The binder covered a largely nonpolar patch of strands and adjoining loops on its target, a bacterial MvaI/BcnI restriction endonuclease domain-containing protein. All structures and outcomes described here were computed by a prediction model, and none was measured experimentally.

Target sequence: MPSKRKGPTGVGYTFESELNLKETNIAIPDLGGRIELKTTRSNSKSFVTLFTFNKSVWQIHPKKVIEKYGYFDENKRHCLYVTVGFETPNNQGLLLDMDRTNKNLQLKDTSGLLLGNWKMSHIIAKFLSKMGRLIVVFSDTRKKKPGMEEFFYKSAYLLENPSDDNFVVAIRKKSAYVDIRMYLRPNGSVRNHGTGFRVYEKDLELLYENKAALI

Starting binder: SDVERDSEALRRKAKNPDNVGTVAYGIAVVRAELKFIKDPEERERLRREAIAAMRDAIEHLARGADPDDAQYMNHLRFARRLLENVERMRN

Structure prediction before any mutation:
Amino acid sequence: MPSKRKGPTGVGYTFESELNLKETNIAIPDLGGRIELKTTRSNSKSFVTLFTFNKSVWQIHPKKVIEKYGYFDENKRHCLYVTVGFETPNNQGLLLDMDRTNKNLQLKDTSGLLLGNWKMSHIIAKFLSKMGRLIVVFSDTRKKKPGMEEFFYKSAYLLENPSDDNFVVAIRKKSAYVDIRMYLRPNGSVRNHGTGFRVYEKDLELLYENKAALI
Amino acid sequence: SDVERDSEALRRKAKNPDNVGTVAYGIAVVRAELKFIKDPEERERLRREAIAAMRDAIEHLARGADPDDAQYMNHLRFARRLLENVERMRN
């Protein structure tokens, strides 16, 4: 009974479907976070969104941030939907920096103006609540015919013990990024969908101190 | 606890014939959580129950095996390797 799913999400769907495990509704365990399953292609170049962090971290009112660094979308909304990486400014002039002394992740513009600040301890606490332990399954794919892929599982690893030091390394290596996602409503108030934290799928192991082969 | 709930869910799935071949990943999930069970007898009991459920699920998957379906055979072999990993781990 082959799986007929296509693309990266097809790999994850097929494996999870056969195990009949649901990652939604899993409670946060008191014992160090929950176990997640992810499947990925061995040569994936895709990002994975790790979590959304809703705590206010703005040093300047978000409305001013949208007004200065934002743009207008197809719906004429003044918005700021951007991915921000370490040291190199994005198209909107935003970059990440690291306060290593206080272990803070900082959002800045090209002039060095501090716009936002996250404590790494809060980021790690949120990550633990979502993906404190991760089983990653690597697969190869084969096209049987146009629009139909087969998935061949080759290895699996258990990743445990995420830490703020590992997150710092992933950010500095330009493997992990921050997504800003907000816009101004017609009445001038800010709609903020929360800050997203993303990492390249191939680099998920960088976030963890322990890696154990399961196959 | 979450470990007990996850183990019970796997047992229910393994008893249902429609859950063929899906338990091997769940073996790794349950095994990774068992280390937080402090009572050694309860930990070993849950481990034995999980392994038995996984064996039953793999047996159902194997009954559906078609040697000419390379993807299916890969999934079956992968599930078997995961069970072997759980069987070798200490309590």
């Amino acid at each position: 009974m082959p799986s007929k799913r296509k693309g990266p999400t097809g790999v994850g769907y097929t494996f999870e479907s056969e195990l009949n495990l649901k990652e939604t509704n899993i409670a946060i365990p008191d014992l160090g976070g929950r176990i997640e399953l992810k499947t990925t292609r061995s040569n994936s170049k895709s990002f994975v969104t790790l979590f959304t962090f809703n705590k206010s971290v703005w040093q300047i009112h978000p409305k001013k941030v949208i007004e200065k660094y934002g743009y207008f979308d197809e719906n004429k909304r003044h918005c700021l939907y951007v991915t921000v990486g370490f040291e190199t400014p994005n198209n909107q002039g935003l970059l990440l920096d690291m306060d290593r002394t206080n272990k803070n992740l900082q959002l800045k513009d090209t002039s060095g103006l501090l716009l936002g600040n996250w404590k790494m301890s809060h980021i790690i606490a949120k990550f633990l609540s979502k993906m404190g332990r991760l089983i990653v399954v690597f697969s190869d794919t084969r096209k049987k015919k146009p629009g139909m892929e087969e998935f061949f599982y080759k290895s699996a690893y258990l990743l445990e013990n995420p830490s703020d030091d590992n997150f710092v390394v992933a950010i500095r290596k330009k493997s992990a990024y921050v997504d800003i996602r907000m816009y101004l409503r017609p009445n001038g108030s800010v709609r903020n969908h929360g800050t997203g934290f993303r990492v390249y799928e191939k680099d998920l192991e960088l976030l963890y101190e322990n890696k154990a082969a399961l196959i | 606890s979450d470990v007990e709930r996850d183990s019970e869910a796997l047992r229910r799935k393994a008893k249902n014939p429609d859950n063929v071949g899906t338990v091997a990943y769940g073996i790794a999930v349950v095994r990774a959580e068992l280390k937080f069970i402090k009572d050694p007898e309860e930990r070993e009991r849950l481990r034995r129950e999980a392994i038995a459920a996984m064996r039953d699920a793999i047996e159902h998957l194997a009954r559906g095996a078609d040697p000419d379906d390379a993807q299916y055979m890969n999934h079956l072999r992968f599930a078997r390797r995961l069970l072997e990993n759980v069987e070798r781990m200490r309590n």

The starting design, which served as the first running best, met the target through its second and fourth helices. In the fourth, binder Q71, N74 and H75 hydrogen-bonded to the target backbone at F151 and Y153, while binder F78 lay across target V137, Y153 and I215.

## Position 31

The first variant changed R to F at position 31 and outperformed the starting design in silico. The arginine, in the second helix, had made no lasting contact, whereas the phenylalanine rested against target L214 and the binder adopted a different pose. Covering an exposed leucine with an aromatic ring plausibly helped. This variant became the running best.

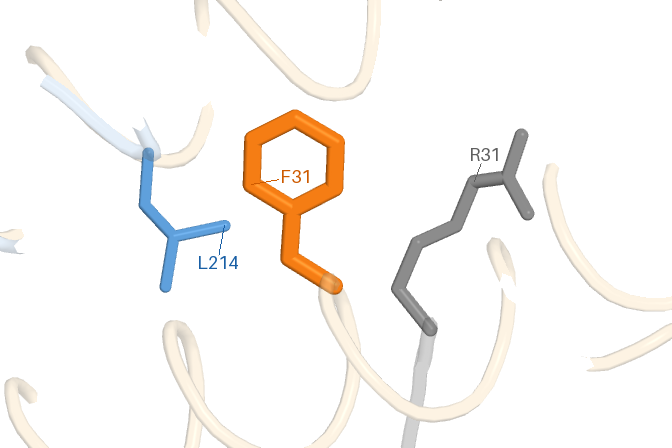
R to F at position 31 beside target L214, with the old side chain gray, the new one orange and target residues blue. The close-ups each come from a single predicted structure, whose polar contacts are dashed; a bond that most other predictions lack is treated as absent in the text.

## Positions 33 and 82

With E to K at position 33 and L to M at position 82, the modelled interface deteriorated sharply. Binder E33 had only grazed target G32 and I35, while L82, in the fourth helix, had lain against target L214 and I215. The variant could not be placed reliably, so neither the charge reversal nor the more flexible methionine could be singled out. Both were discarded.

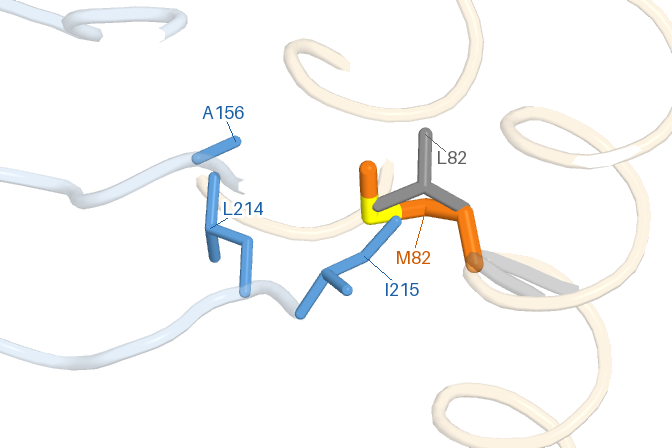
L to M at position 82, laid onto the earlier pose, with target A156, L214 and I215.

## Position 36

Changing F to M at position 36, in the second helix, was predicted to be harmful. The phenylalanine had touched target I35, R133 and L158, and the methionine kept only the first two as the pose shifted. A flexible chain may have filled this site less well than the ring, and F36 stayed.

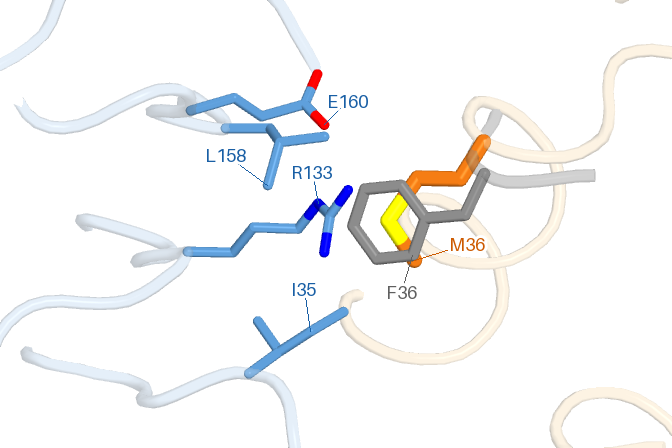
F to M at position 36, with target I35, R133, L158 and E160.

## Positions 28 and 33

A variant combining A to N at position 28 with E to Q at position 33 underperformed badly in silico. Binder A28 had lightly touched target I135 and L214. The binder now sat elsewhere, with N28 against target A125 and L128 and hydrogen-bonded to S129, and Q33 brushing target S121. A larger, polar residue may have been unable to occupy the alanine's nonpolar site, although the edits were not separated. Neither was kept.

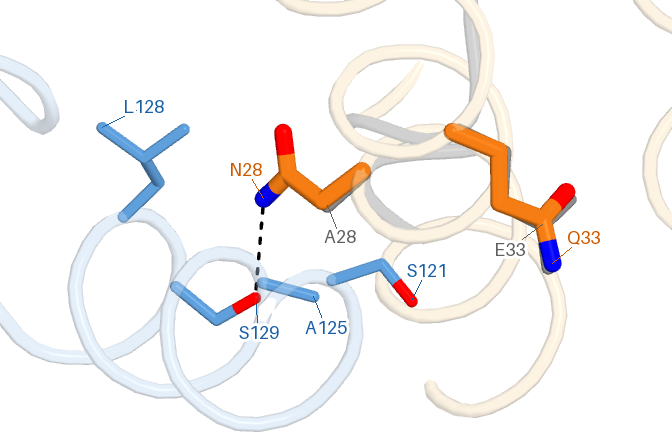
A to N at position 28 and E to Q at position 33, with the old binder laid onto the new pose near target S121, A125, L128 and S129.

## Position 81

After R to L at position 81, in the fourth helix, the design was expected to be a weaker binder. Both side chains met target I215, so the local contacts did not explain the decline, which came with a shifted pose. The arginine was retained.

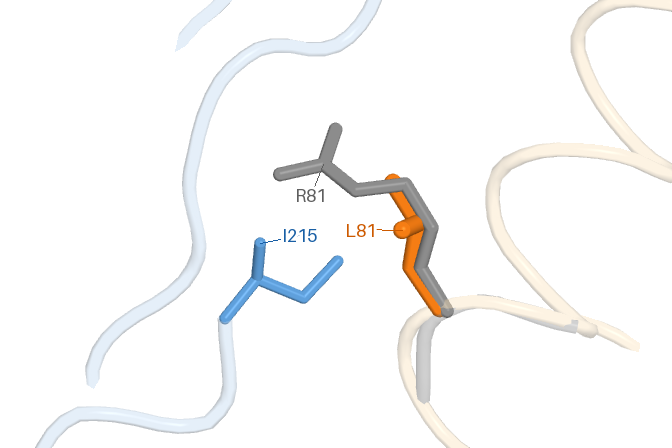
R to L at position 81 beside target I215, with the old binder laid onto the new pose.

## Position 6

The edit D to H at position 6, in the first helix, was predicted to be harmless but brought no gain. The aspartate had touched target L31, while the histidine found no regular partner. The pose shifted and binder D2 lost its salt bridge to target R34, suggesting that neither contact was essential. The running best stood.

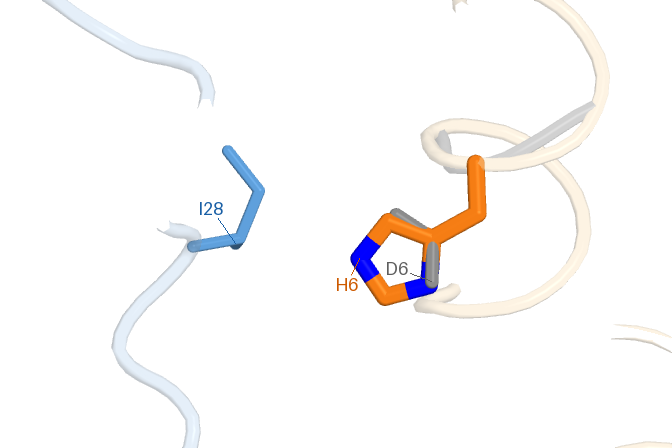
D to H at position 6 near target I28, with the old binder laid onto the new pose.

## Position 35

Replacing K with Y at position 35 left the modelled interface about as good as before. The lysine, in the second helix, had skimmed target L158 and L214, and the tyrosine settled against L158 and A212 in a shifted pose. Closer contact at this edge brought no evident benefit, and the edit was dropped.

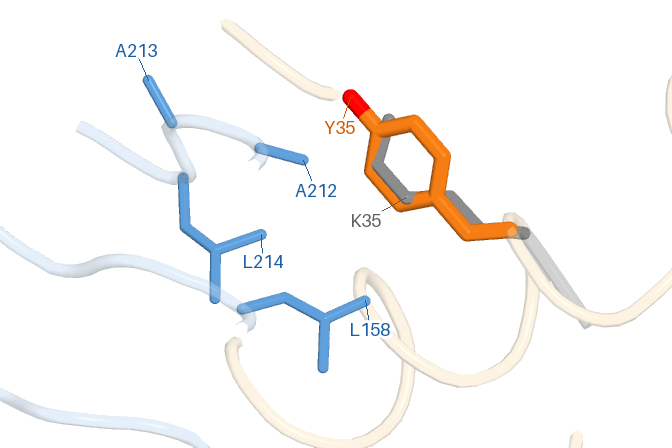
K to Y at position 35, with target L158, A212, A213 and L214.

## Positions 36 and 82

Together, F to L at position 36 and L to V at position 82 underperformed the running best in silico. Binder L36 kept target I35 and R133 but lost L158, while V82 kept target I215 but lost L214. Both smaller side chains thus covered less nonpolar surface, and either could have been responsible. Neither was carried forward.

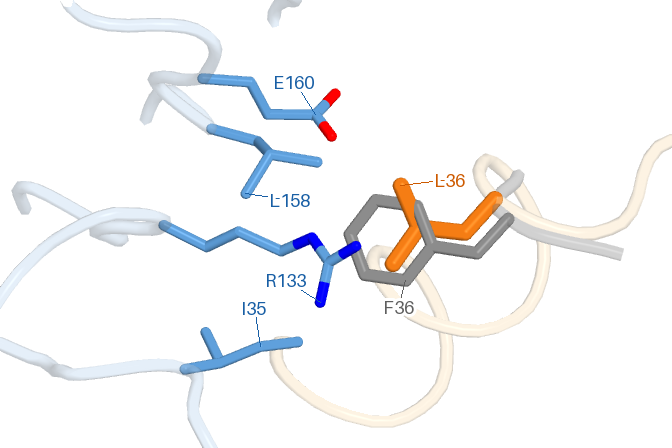
F to L at position 36, with target I35, R133, L158 and E160.

## Positions 31 and 41

The modelled interface deteriorated with F to R at position 31 and E to A at position 41. Position 41, in the third helix, had no stable target contact in either form. The restored arginine still reached target L214, but the pose shifted and binder Y25 lost target T39, V137 and Y153. This agreed with the earlier preference for phenylalanine, although an indirect effect of A41 remained possible. Both edits were rejected.

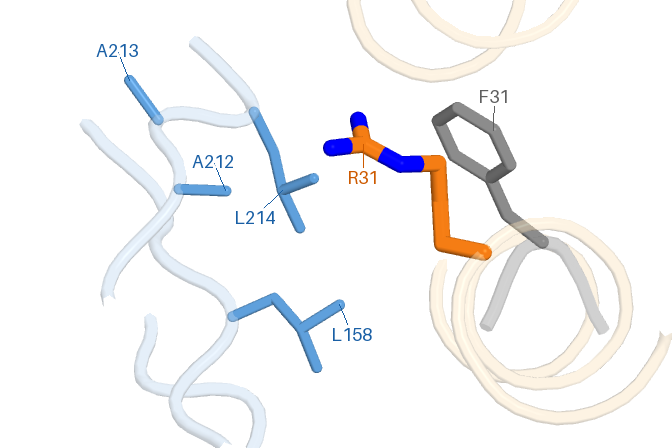
F to R at position 31, with the old binder laid onto the new pose near target L158, A212, A213 and L214.

## Positions 26 and 33

Pairing G to A at position 26 with E to Q at position 33 made little difference in silico. The glycine's faint contact with target L31 disappeared, and the glutamine grazed target I35 much as the glutamate had. Since Q33 was tolerated here, N28 became the likelier cause of the earlier relocation. The running best was unchanged.

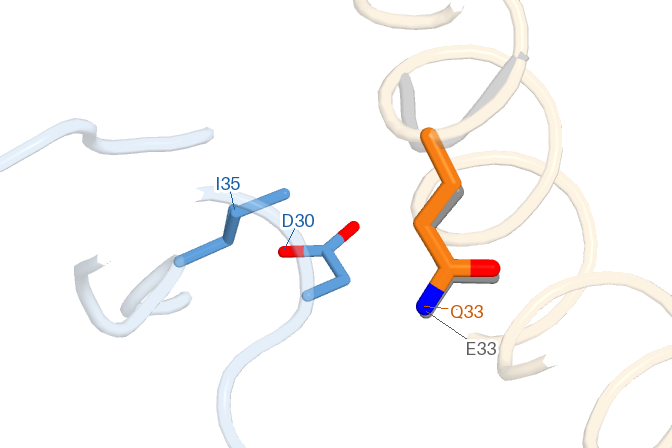
E to Q at position 33, with the old binder laid onto the new pose near target D30 and I35.

## Positions 28 and 81

With A to L at position 28 and R to I at position 81, the design was expected to be a much weaker binder. Binder L28 pressed on target I135 and L214, which the alanine had only brushed, while I81 lost target I215 and the pose shifted. The leucine may have wedged the helix out of place, but replacing R81 alone had already been unfavorable. Both edits were discarded.

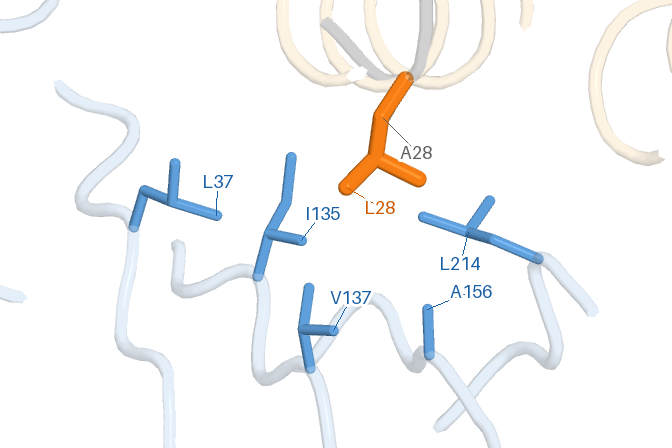
A to L at position 28, with the old binder laid onto the new pose near target L37, I135, V137, A156 and L214.

## Position 28

On its own, A to H at position 28 was predicted to be very harmful. The alanine's light contact with target I135 and L214 gave way to a model with no dependable placement. Every larger residue tried here accompanied a steep decline, whether polar or not, suggesting that space was limiting. A28 stayed.

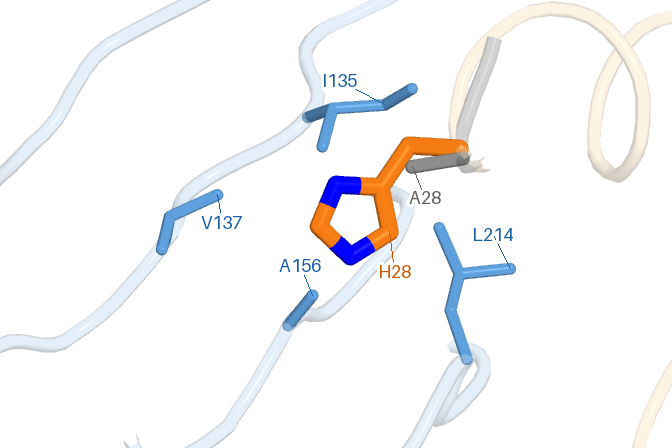
A to H at position 28, laid onto the earlier pose, with target I135, V137, A156 and L214.

## Positions 25 and 36

The modelled interface improved with Y to L at position 25 and F to I at position 36. Binder Y25 had touched target I26, I28, V137 and Y153 and hydrogen-bonded to T39. The leucine gave up that bond and nestled among target L37, T39, V137 and Y153. Binder I36 kept only target R133, while binder V29 and A32 gained target I135.

Smaller nonpolar side chains may have let the second helix seat better, but neither edit could be credited alone. Losing target L158 from position 36 was evidently compatible with a gain. Both edits entered the running best.

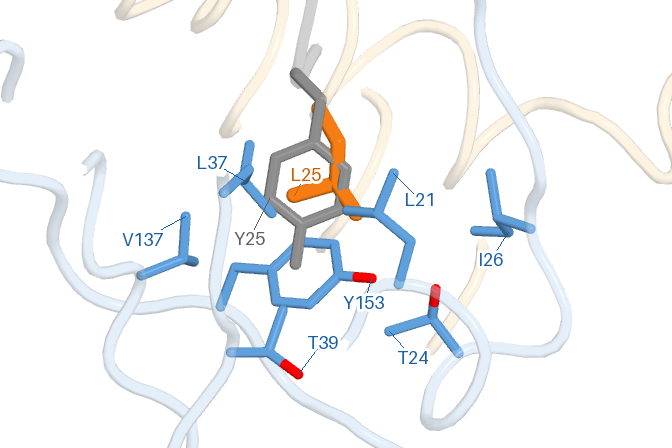
Y to L at position 25, with target residues including L37, T39, V137 and Y153.

## Position 13

The edit K to M at position 13 was predicted to be neutral. The lysine, in the first helix, had no persistent partner, and the methionine touched target E18. A nonpolar chain probably gained little beside a charged residue outside the main patch, and it was not kept.

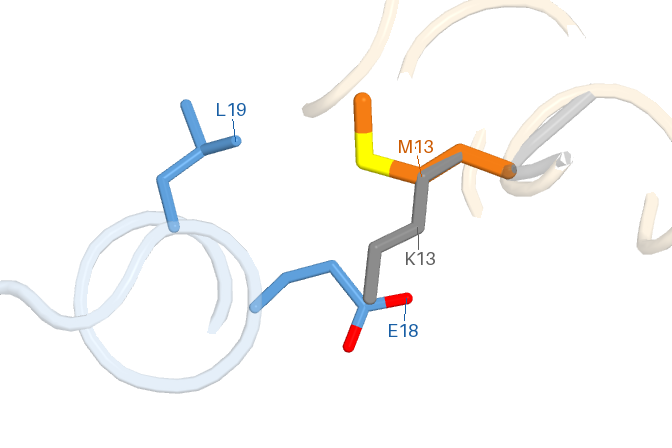
K to M at position 13, with the old binder laid onto the new pose near target E18 and L19.

## Position 2

A variant with D to Q at position 2 outperformed the running best in silico. In the first helix, the aspartate's salt bridge to target R34 became a hydrogen bond from glutamine, and the pose shifted. The longer, neutral side chain may have accommodated a better placement, though this contact alone did not explain the gain. The edit was kept.

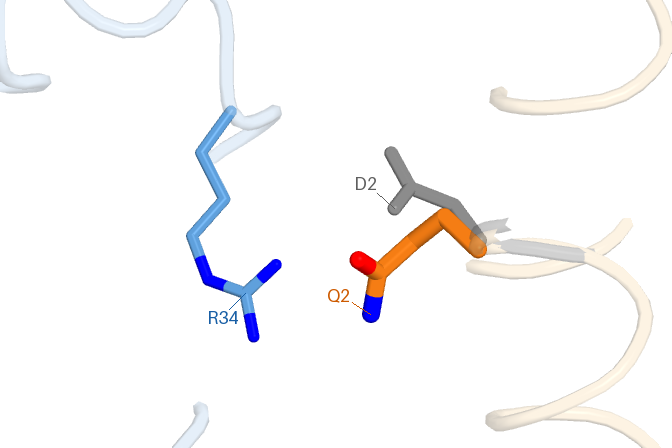
D to Q at position 2 beside target R34, with the old binder laid onto the new pose.

## The resulting design and its interface

The best design overall carried Q2, L25, F31 and I36. It far outperformed the starting design in silico, and its interface was predicted with confidence.

Final binder: SQVERDSEALRRKAKNPDNVGTVALGIAVVFAELKIIKDPEERERLRREAIAAMRDAIEHLARGADPDDAQYMNHLRFARRLLENVERMRN

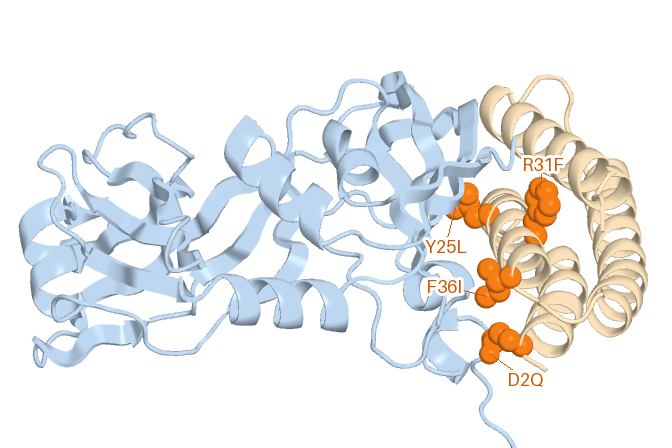
The final complex, with the target pale blue, the binder pale orange and side chains that differ from the start as orange spheres.

The predictions favored a nonpolar face on the binder's second helix: a small alanine at 28, phenylalanine at 31 against target L214, and, as a pair, leucine at 25 near target L37, V137 and Y153 with isoleucine at 36 near target I35 and R133. Binder V29 and A32, never varied, covered target I135. In the first helix, neutral glutamine at 2 was preferred to aspartate beside target R34.

In the fourth helix, the predictions favored keeping R81 and, less certainly, L82 against target L214 and I215. Binder F78 and the polar Q71, N74, H75 and N85, which hydrogen-bonded to the target backbone, also carried the interface but were never tested by an edit. The predictions argued most strongly against enlarging position 28, and also against methionine at 36 or an aliphatic replacement for R81. New contacts at peripheral positions 13 and 35 offered no predicted advantage.